Mutations in a minibinder against a HIT family protein

The target is a HIT family protein from the PVC group.

Target sequence: MTSCIFCRIISGGLGAARIGENDLALAFLDIRPVNRGHVLVVPRRHVSSFGDLGAEESVAVFQLIREVTSALKAELPGCEGITLSAADGEAAGQEVPHAHFHVIPRSSGDDFGWRRFGTPESSETLEATASLLRHSMIS

Starting binder sequence: GKSRFMIAHERMLRLMNQYDEAVANGDSEERLEELKRQMRAVIAEMKRIADEFEANQGYRPPVAMMDMNTATELMEAWLNQQ

A model of the two together, with the target as the first chain:
Amino acid sequence: MTSCIFCRIISGGLGAARIGENDLALAFLDIRPVNRGHVLVVPRRHVSSFGDLGAEESVAVFQLIREVTSALKAELPGCEGITLSAADGEAAGQEVPHAHFHVIPRSSGDDFGWRRFGTPESSETLEATASLLRHSMIS
Amino acid sequence: GKSRFMIAHERMLRLMNQYDEAVANGDSEERLEELKRQMRAVIAEMKRIADEFEANQGYRPPVAMMDMNTATELMEAWLNQQ
């Protein structure tokens, strides 16, 4: 989508604090970060689902995520860890329909996190679920 | 079903496209300012939706809050440069 706000950043039609890029991906600081140094890594191609990234795009995006992670840990005072997060679809909370990955610097007591946690599942349920998923797995 | 935020977000994207076309076509300053007024109203609506979501946070992934805030701030920043 040509009017997509991330596409405008990618094309240079909207300024952003870019921190890195490669042939297929771009990294820039989130204008309203969870914590200082919160980075967005995006594919250059406009695609809404990260499940639709090609193999080369997937490698390029993850290579950039790794570089950003290293840079945050090396350079950002108070960075004790990283949360990598992505959502695919509205039900998961995706509100910008261009695949993007949040690389979020973390520190003890920063109050970011999940409200609800899961509980253990039985071995029977786990195997039933795994069998279903294997129908679509290539690897 | 699209969320209220996604509906407003898509309306904003359509207005942004209309603005770009109006600029390319050399449309009057009055037309451009009308489009800006409409875009400002949609941004205000997006802010209200984001504020309601934050105020009534239940079991929802934090990514929705991040996306709402980031999209709204970026669209406002873009509009302010026009």

All structures and binding effects described here come from computational prediction, not from experiment.

The first candidate carries p.Leu13Gln + p.Ala64Leu + p.Leu74Asn. In the binder, Leu13 touches target Ser3, Ala64 shares a backbone hydrogen bond with target Gly93, and Leu74 lies against target Ile5, Phe6, Ile9, Leu14 and Ile31. Predicted binding is reduced, and no reliable complex emerges. A polar asparagine may suit that hydrophobic patch poorly, though any of the mutations could be responsible.

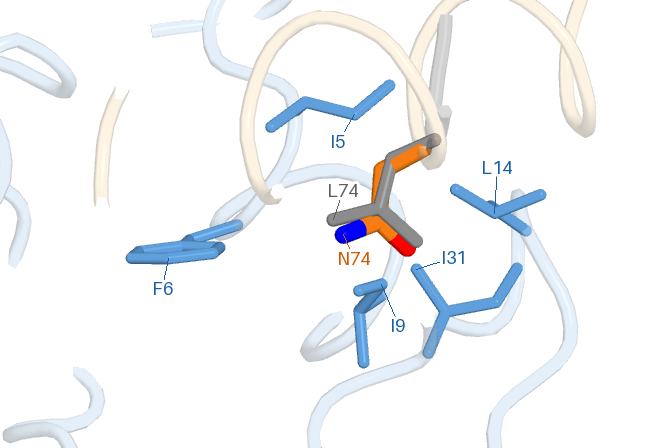
The p.Leu74Asn site near target Ile5, Phe6, Ile9, Leu14 and Ile31, with the old side chain gray, the new one orange and target residues blue. Only one of the repeated predictions is pictured each time, with dashes for its possible hydrogen bonds; a bond that most other predictions lack is treated as absent in the text.

Next comes p.Met16Leu + p.Tyr59Lys + p.Asp67Gly. Binder Met16 and Tyr59 rest on target Arg8 and Arg115 respectively, while Asp67 hydrogen-bonds to target His100, His102 and the Glu95 and Val96 backbone. The candidate is predicted to bind worse, and its placement is uncertain. Glycine cannot supply aspartate's side-chain bonds and tends to loosen helices, a plausible but untested explanation.

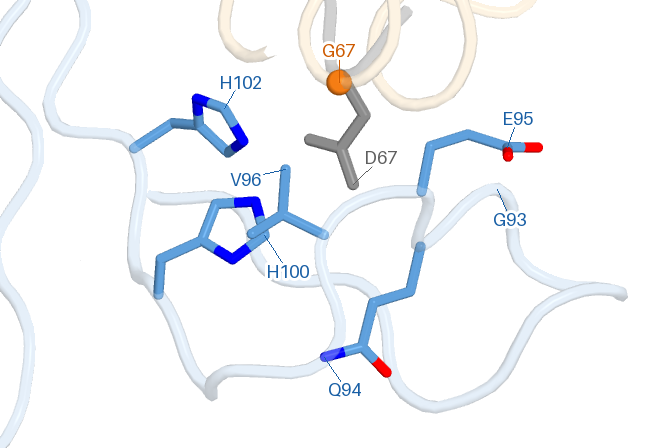
The p.Asp67Gly site with target Glu95, Val96, His100 and His102.

On its own, p.Leu74Phe enlarges the binder leucine in the hydrophobic patch around target Ile9. Predicted binding is essentially unchanged, and the parent sequence stays. The ring reaches target Ala16 and Phe28 but leaves Ile5 and Phe6, apparently an even trade.

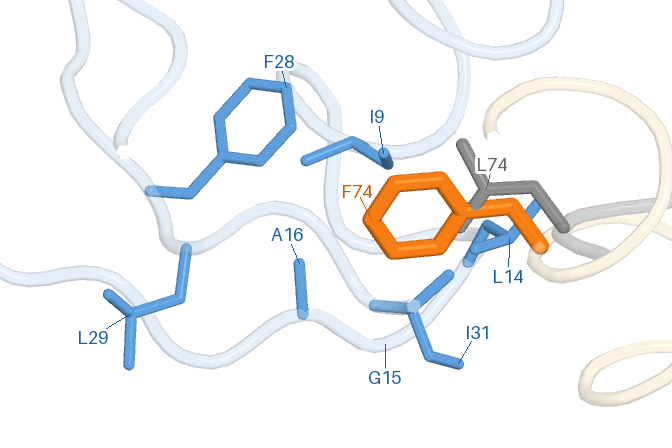
The p.Leu74Phe site with target Ile9, Leu14, Ala16, Phe28 and Ile31.

The mutation p.Val63His replaces a binder helix residue that touches target Ala87. This candidate is predicted to bind more tightly and becomes the parent sequence. Histidine hydrogen-bonds to target Ser85 and contacts Ala86, Ala87, Gly93 and Trp114. Its polar ring probably fills space that valine leaves open while satisfying the serine hydroxyl.

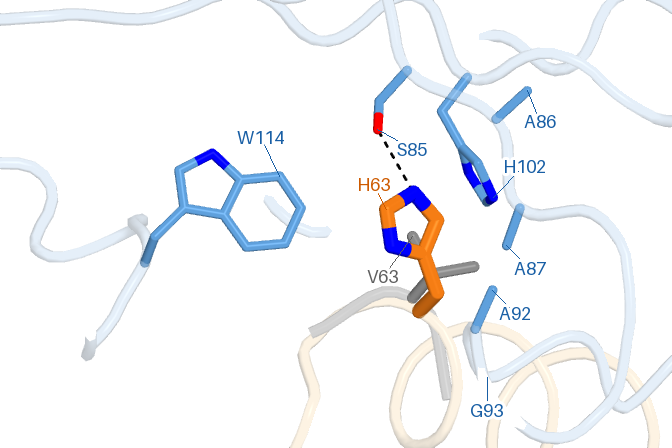
The p.Val63His site with target Ser85, Ala86, Ala87, Gly93 and Trp114.

In p.Tyr59Asp + p.Asn69Gly + p.Leu74Phe, the original residues lie against target Arg115, Arg32 and the hydrophobic patch, respectively. Predicted binding is improved, and all three mutations enter the parent sequence. Binder Phe74 reaches target Ala16 and Phe28 while retaining Ile5. Binder Asp59 and Gly69 only graze target Arg116 and Arg32, and binder Glu73 loses its salt bridge to the latter. An acid near arginines may help, but the contacts do not single out a cause.

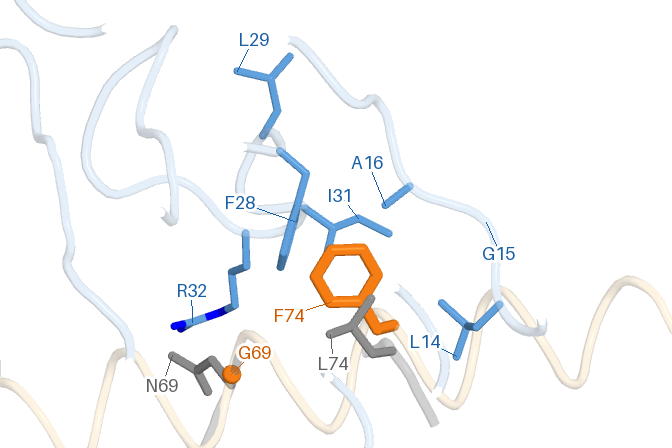
The p.Leu74Phe and p.Asn69Gly sites with target Leu14, Ala16, Phe28, Ile31 and Arg32.

With p.His9Val, the binder gives up a histidine that now touches target Ile5 and Val96 and hydrogen-bonds to the Ile5 backbone. The change is predicted to be tolerated, with no gain, and is not kept. Valine scarcely reaches target Ile5, so the histidine's contacts seem dispensable.

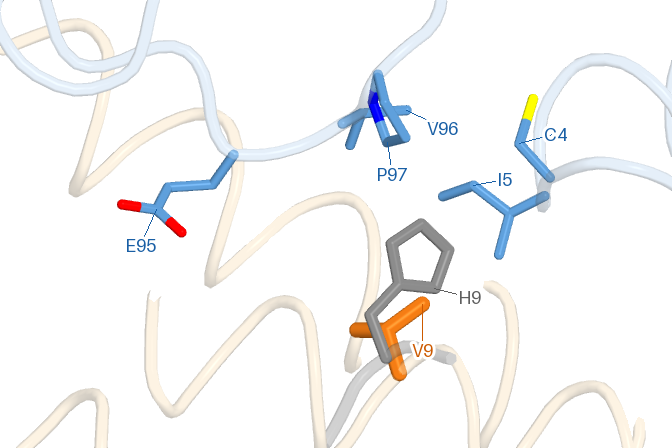
The p.His9Val site with target Ile5, Val96 and Pro97.

The pair p.Pro61Gln + p.Met75Phe alters a binder loop proline resting on target Ala92 and Gly93 and a methionine touching target Ile5. It is computed to be strongly favorable, and both mutations join the parent sequence. Binder Gln61 hydrogen-bonds to the target Ala91 backbone, Phe75 stays on target Ile5, and binder Arg60 comes against target Arg115. Glutamine offers a hydrogen-bond donor that proline lacks and may let the loop settle differently, although neither mutation is tested alone.

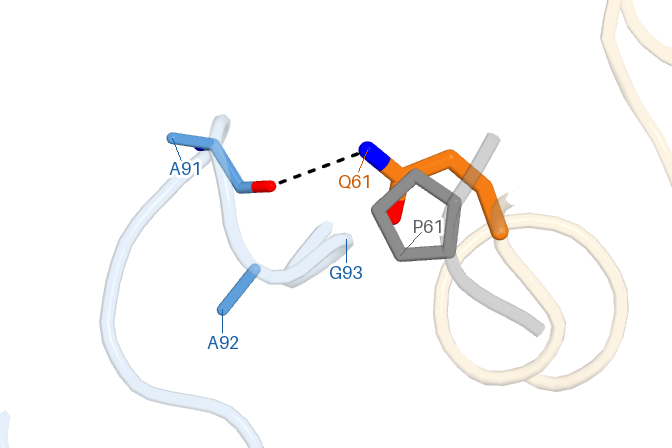
The p.Pro61Gln site with target Ala91, Ala92 and Gly93.

The following candidate is p.Asp59Glu + p.Pro62Val + p.Glu73Arg. By now binder Asp59 forms a salt bridge with target Arg115, while Pro62 sits on target Trp114 and Glu73 on target Arg32. Predicted binding is sharply reduced. The salt bridge disappears, binder Val62 and Arg73 shift to target Phe112 and Ile31, and binder His63 loses target Trp114. Weaker charge pairing and disturbed packing around the tryptophan may both contribute.

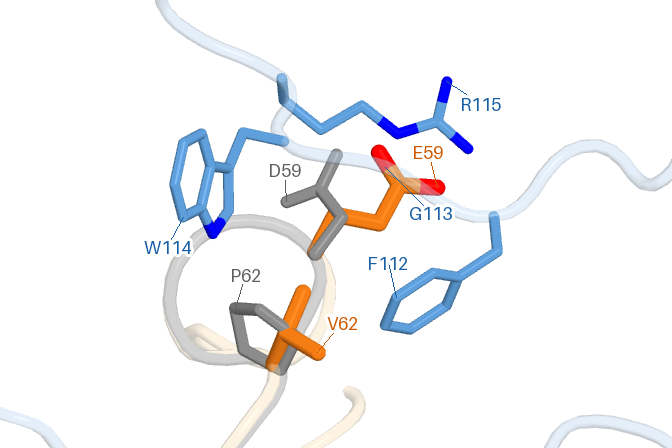
The p.Pro62Val and p.Asp59Glu sites with target Phe112, Trp114 and Arg115.

The single mutation p.Glu73Ala trims the binder glutamate lying against target Arg32. Predicted binding stays about level, and the parent sequence is retained. Alanine only brushes target Ile31 and Arg32, suggesting that the glutamate adds little here.

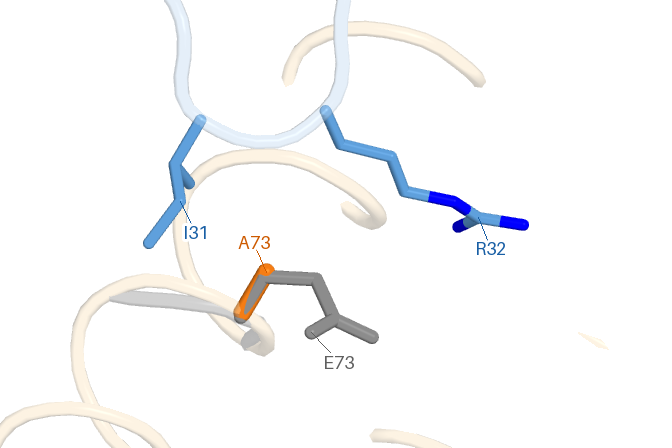
The p.Glu73Ala site with target Ile31 and Arg32.

In p.His9Gln + p.Phe75Met, both outgoing residues touch target Ile5, and the histidine also meets target Cys4 and Pro97. The pair is predicted to be tolerated without benefit and is not adopted. Binder Gln9 hydrogen-bonds to the target Glu95 backbone, and Met75 keeps the contact with target Ile5. Since methionine seems to serve about as well, the earlier gain may owe more to binder Gln61 than to Phe75.

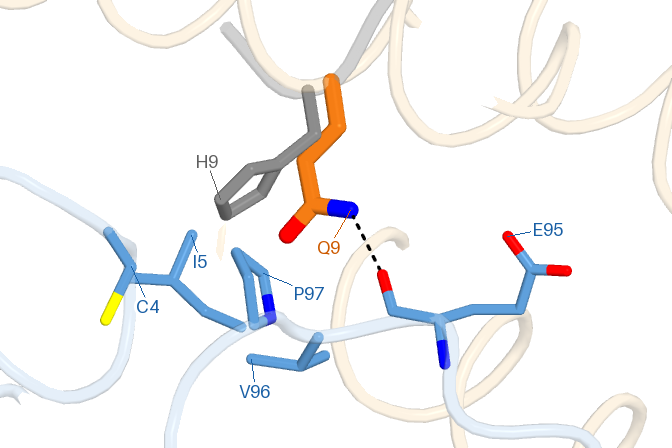
The p.His9Gln site with target Cys4, Ile5, Glu95 and Pro97.

Near the binder's N-terminus, p.Ser3Thr changes a serine that hydrogen-bonds to target Glu95. Predicted binding is effectively unchanged, so serine stays. Threonine preserves the bond and adds contact with target Glu90 and Glu95, so either small hydroxyl side chain appears adequate.

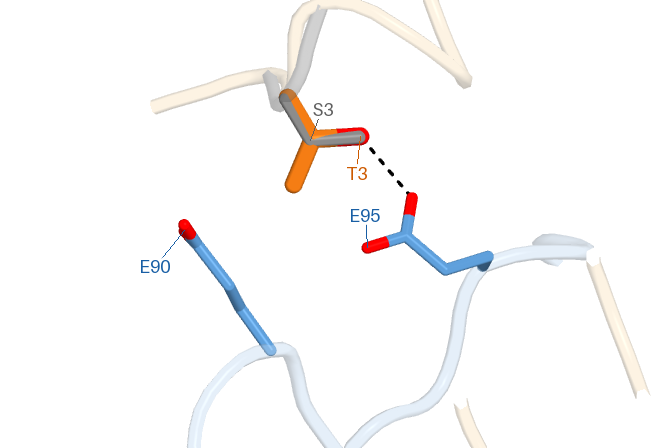
The p.Ser3Thr site with target Glu90 and Glu95.

The candidate p.Gln61Glu + p.Pro62Phe replaces the glutamine bonded to the target Ala91 backbone and the proline on target Trp114. It is predicted to bind far more weakly. Binder Glu61 loses the bond, Phe62 contacts target Phe112 and Trp114, and binder Arg60 leaves target Arg115. A charged glutamate cannot donate to a backbone carbonyl, and losing proline may unsettle the start of the helix.

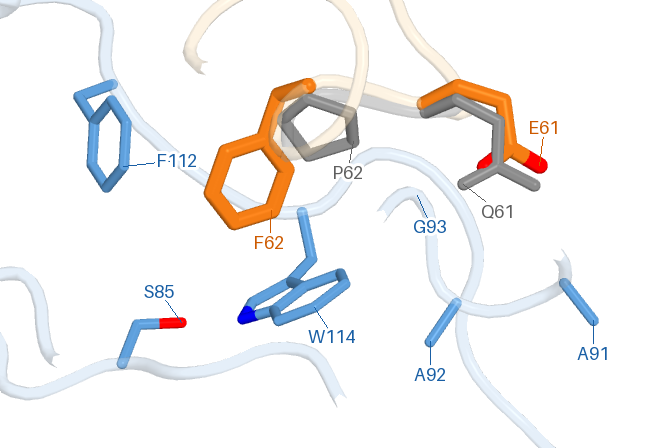
The p.Gln61Glu and p.Pro62Phe sites with target Ala91, Phe112 and Trp114.

With p.Gln61Met + p.Pro62Phe + p.Asp67Glu, those same positions change along with the aspartate bonded to target Glu95, Val96 and His100. The combination is predicted to be highly damaging. Binder Glu67 keeps those hydrogen bonds and Phe62 again meets target Phe112 and Trp114, but Met61 finds no stable partner. This points toward positions 61 and 62, without separating them or clearing the longer acid.

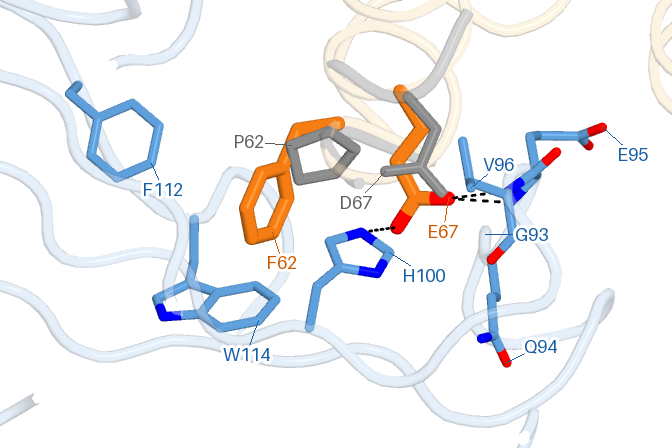
The p.Asp67Glu and p.Pro62Phe sites with target Glu95, Val96, His100, Phe112 and Trp114.

In the binder's first helix, p.Phe5Tyr + p.Leu13Gln changes residues touching target Glu95 and Cys4, respectively. Predicted binding is reduced. Tyrosine stays on target Glu95, glutamine moves to target Ser3, and binder Ser3 and His9 lose their hydrogen bonds to target Glu95 and Ile5. Although binder His9 finds the target Glu95 backbone instead, the more polar helix face may fit less well.

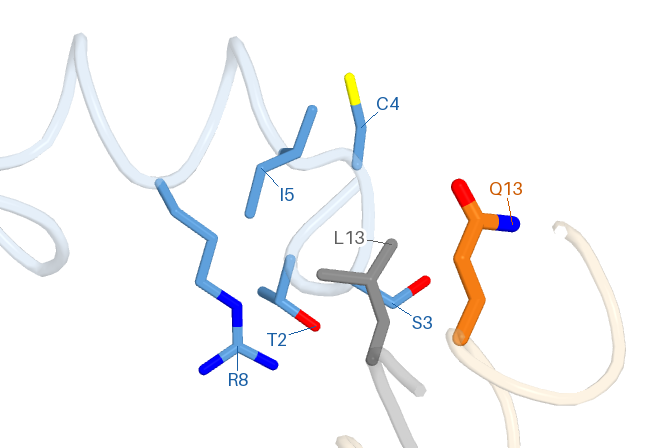
The p.Leu13Gln site with target Ser3, Cys4 and Ile5.

Another pair, p.Met6Thr + p.Thr70His, replaces a methionine lying on target Glu95 and a threonine hydrogen-bonded to target Asp30. It is computed to be unfavorable. Binder His70 keeps the bond and adds target Phe6 and Leu40, whereas binder Thr6 hardly reaches target Glu95. Lost methionine packing or crowding by histidine could account for the result.

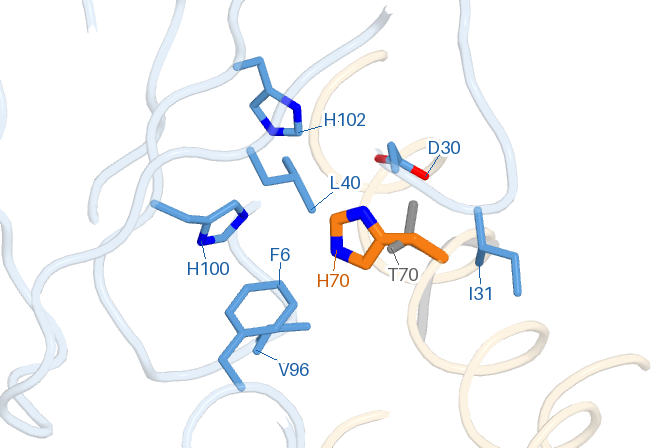
The p.Thr70His site with target Phe6, Asp30 and Leu40.

The candidate p.Phe5Tyr + p.Leu13Arg + p.Phe74Leu alters residues touching target Glu95, Cys4 and the hydrophobic patch, respectively. It is predicted to bind worse. Binder Tyr5 stays on target Glu95, Arg13 hydrogen-bonds to target Ser3, and Leu74 regains target Phe6 but loses Ala16 and Phe28. Binder Ser3 switches from target Glu95 to Glu90. Leucine and phenylalanine performed alike at position 74 earlier, so the first-helix mutations are the likelier cause.

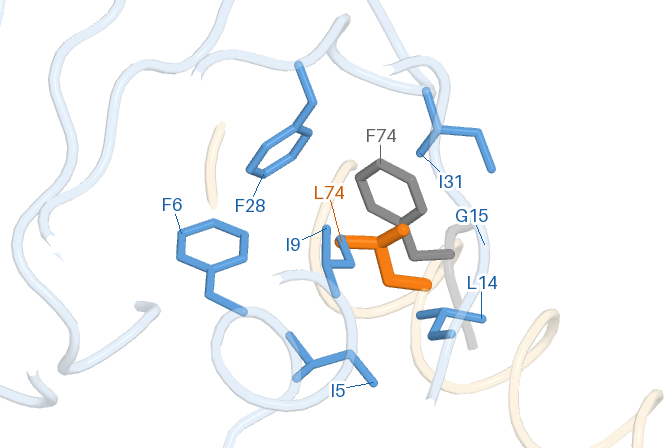
The p.Phe74Leu site with target Ile5, Phe6, Ile9, Leu14, Phe28 and Ile31.

The best design carries p.Tyr59Asp + p.Pro61Gln + p.Val63His + p.Asn69Gly + p.Leu74Phe + p.Met75Phe. It is predicted to bind far better than the starting binder, with a confidently modelled interface.

Final binder sequence: GKSRFMIAHERMLRLMNQYDEAVANGDSEERLEELKRQMRAVIAEMKRIADEFEANQGDRQPHAMMDMGTATEFFEAWLNQQ

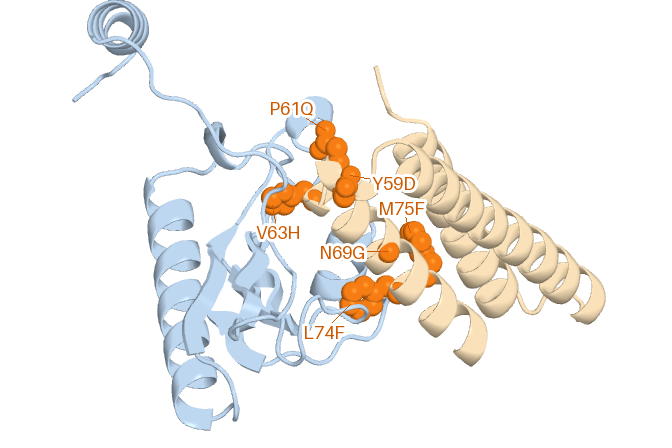
The whole final complex, with the target pale blue, the binder pale orange and side chains that differ from the start as orange spheres.

The predictions favor an interface built on binder positions 59 to 67. Histidine at 63, facing target Ser85 and Trp114, is the only gain traced to a single mutation. Around it they favor aspartate at 59 near target Arg115, glutamine at 61 for the target Ala91 backbone, proline at 62 on target Trp114, a small residue at 64 against target Gly93, and aspartate at 67 for target His100 and the Glu95 and Val96 backbone. These preferences rest on combined mutations and are less certain.

Elsewhere, the predictions favor leucine or phenylalanine at binder position 74 in the hydrophobic patch, methionine or phenylalanine at 75 on target Ile5, and threonine at 70 beside target Asp30. They also favor keeping binder Phe5, Met6 and Leu13 nonpolar, while positions 3, 9 and 73 allow some variation. On the same grouped evidence, the changes to avoid are polar residues at 13 or 74, glycine at 67 and, above all, replacement of Pro62, a feature of every steep predicted loss.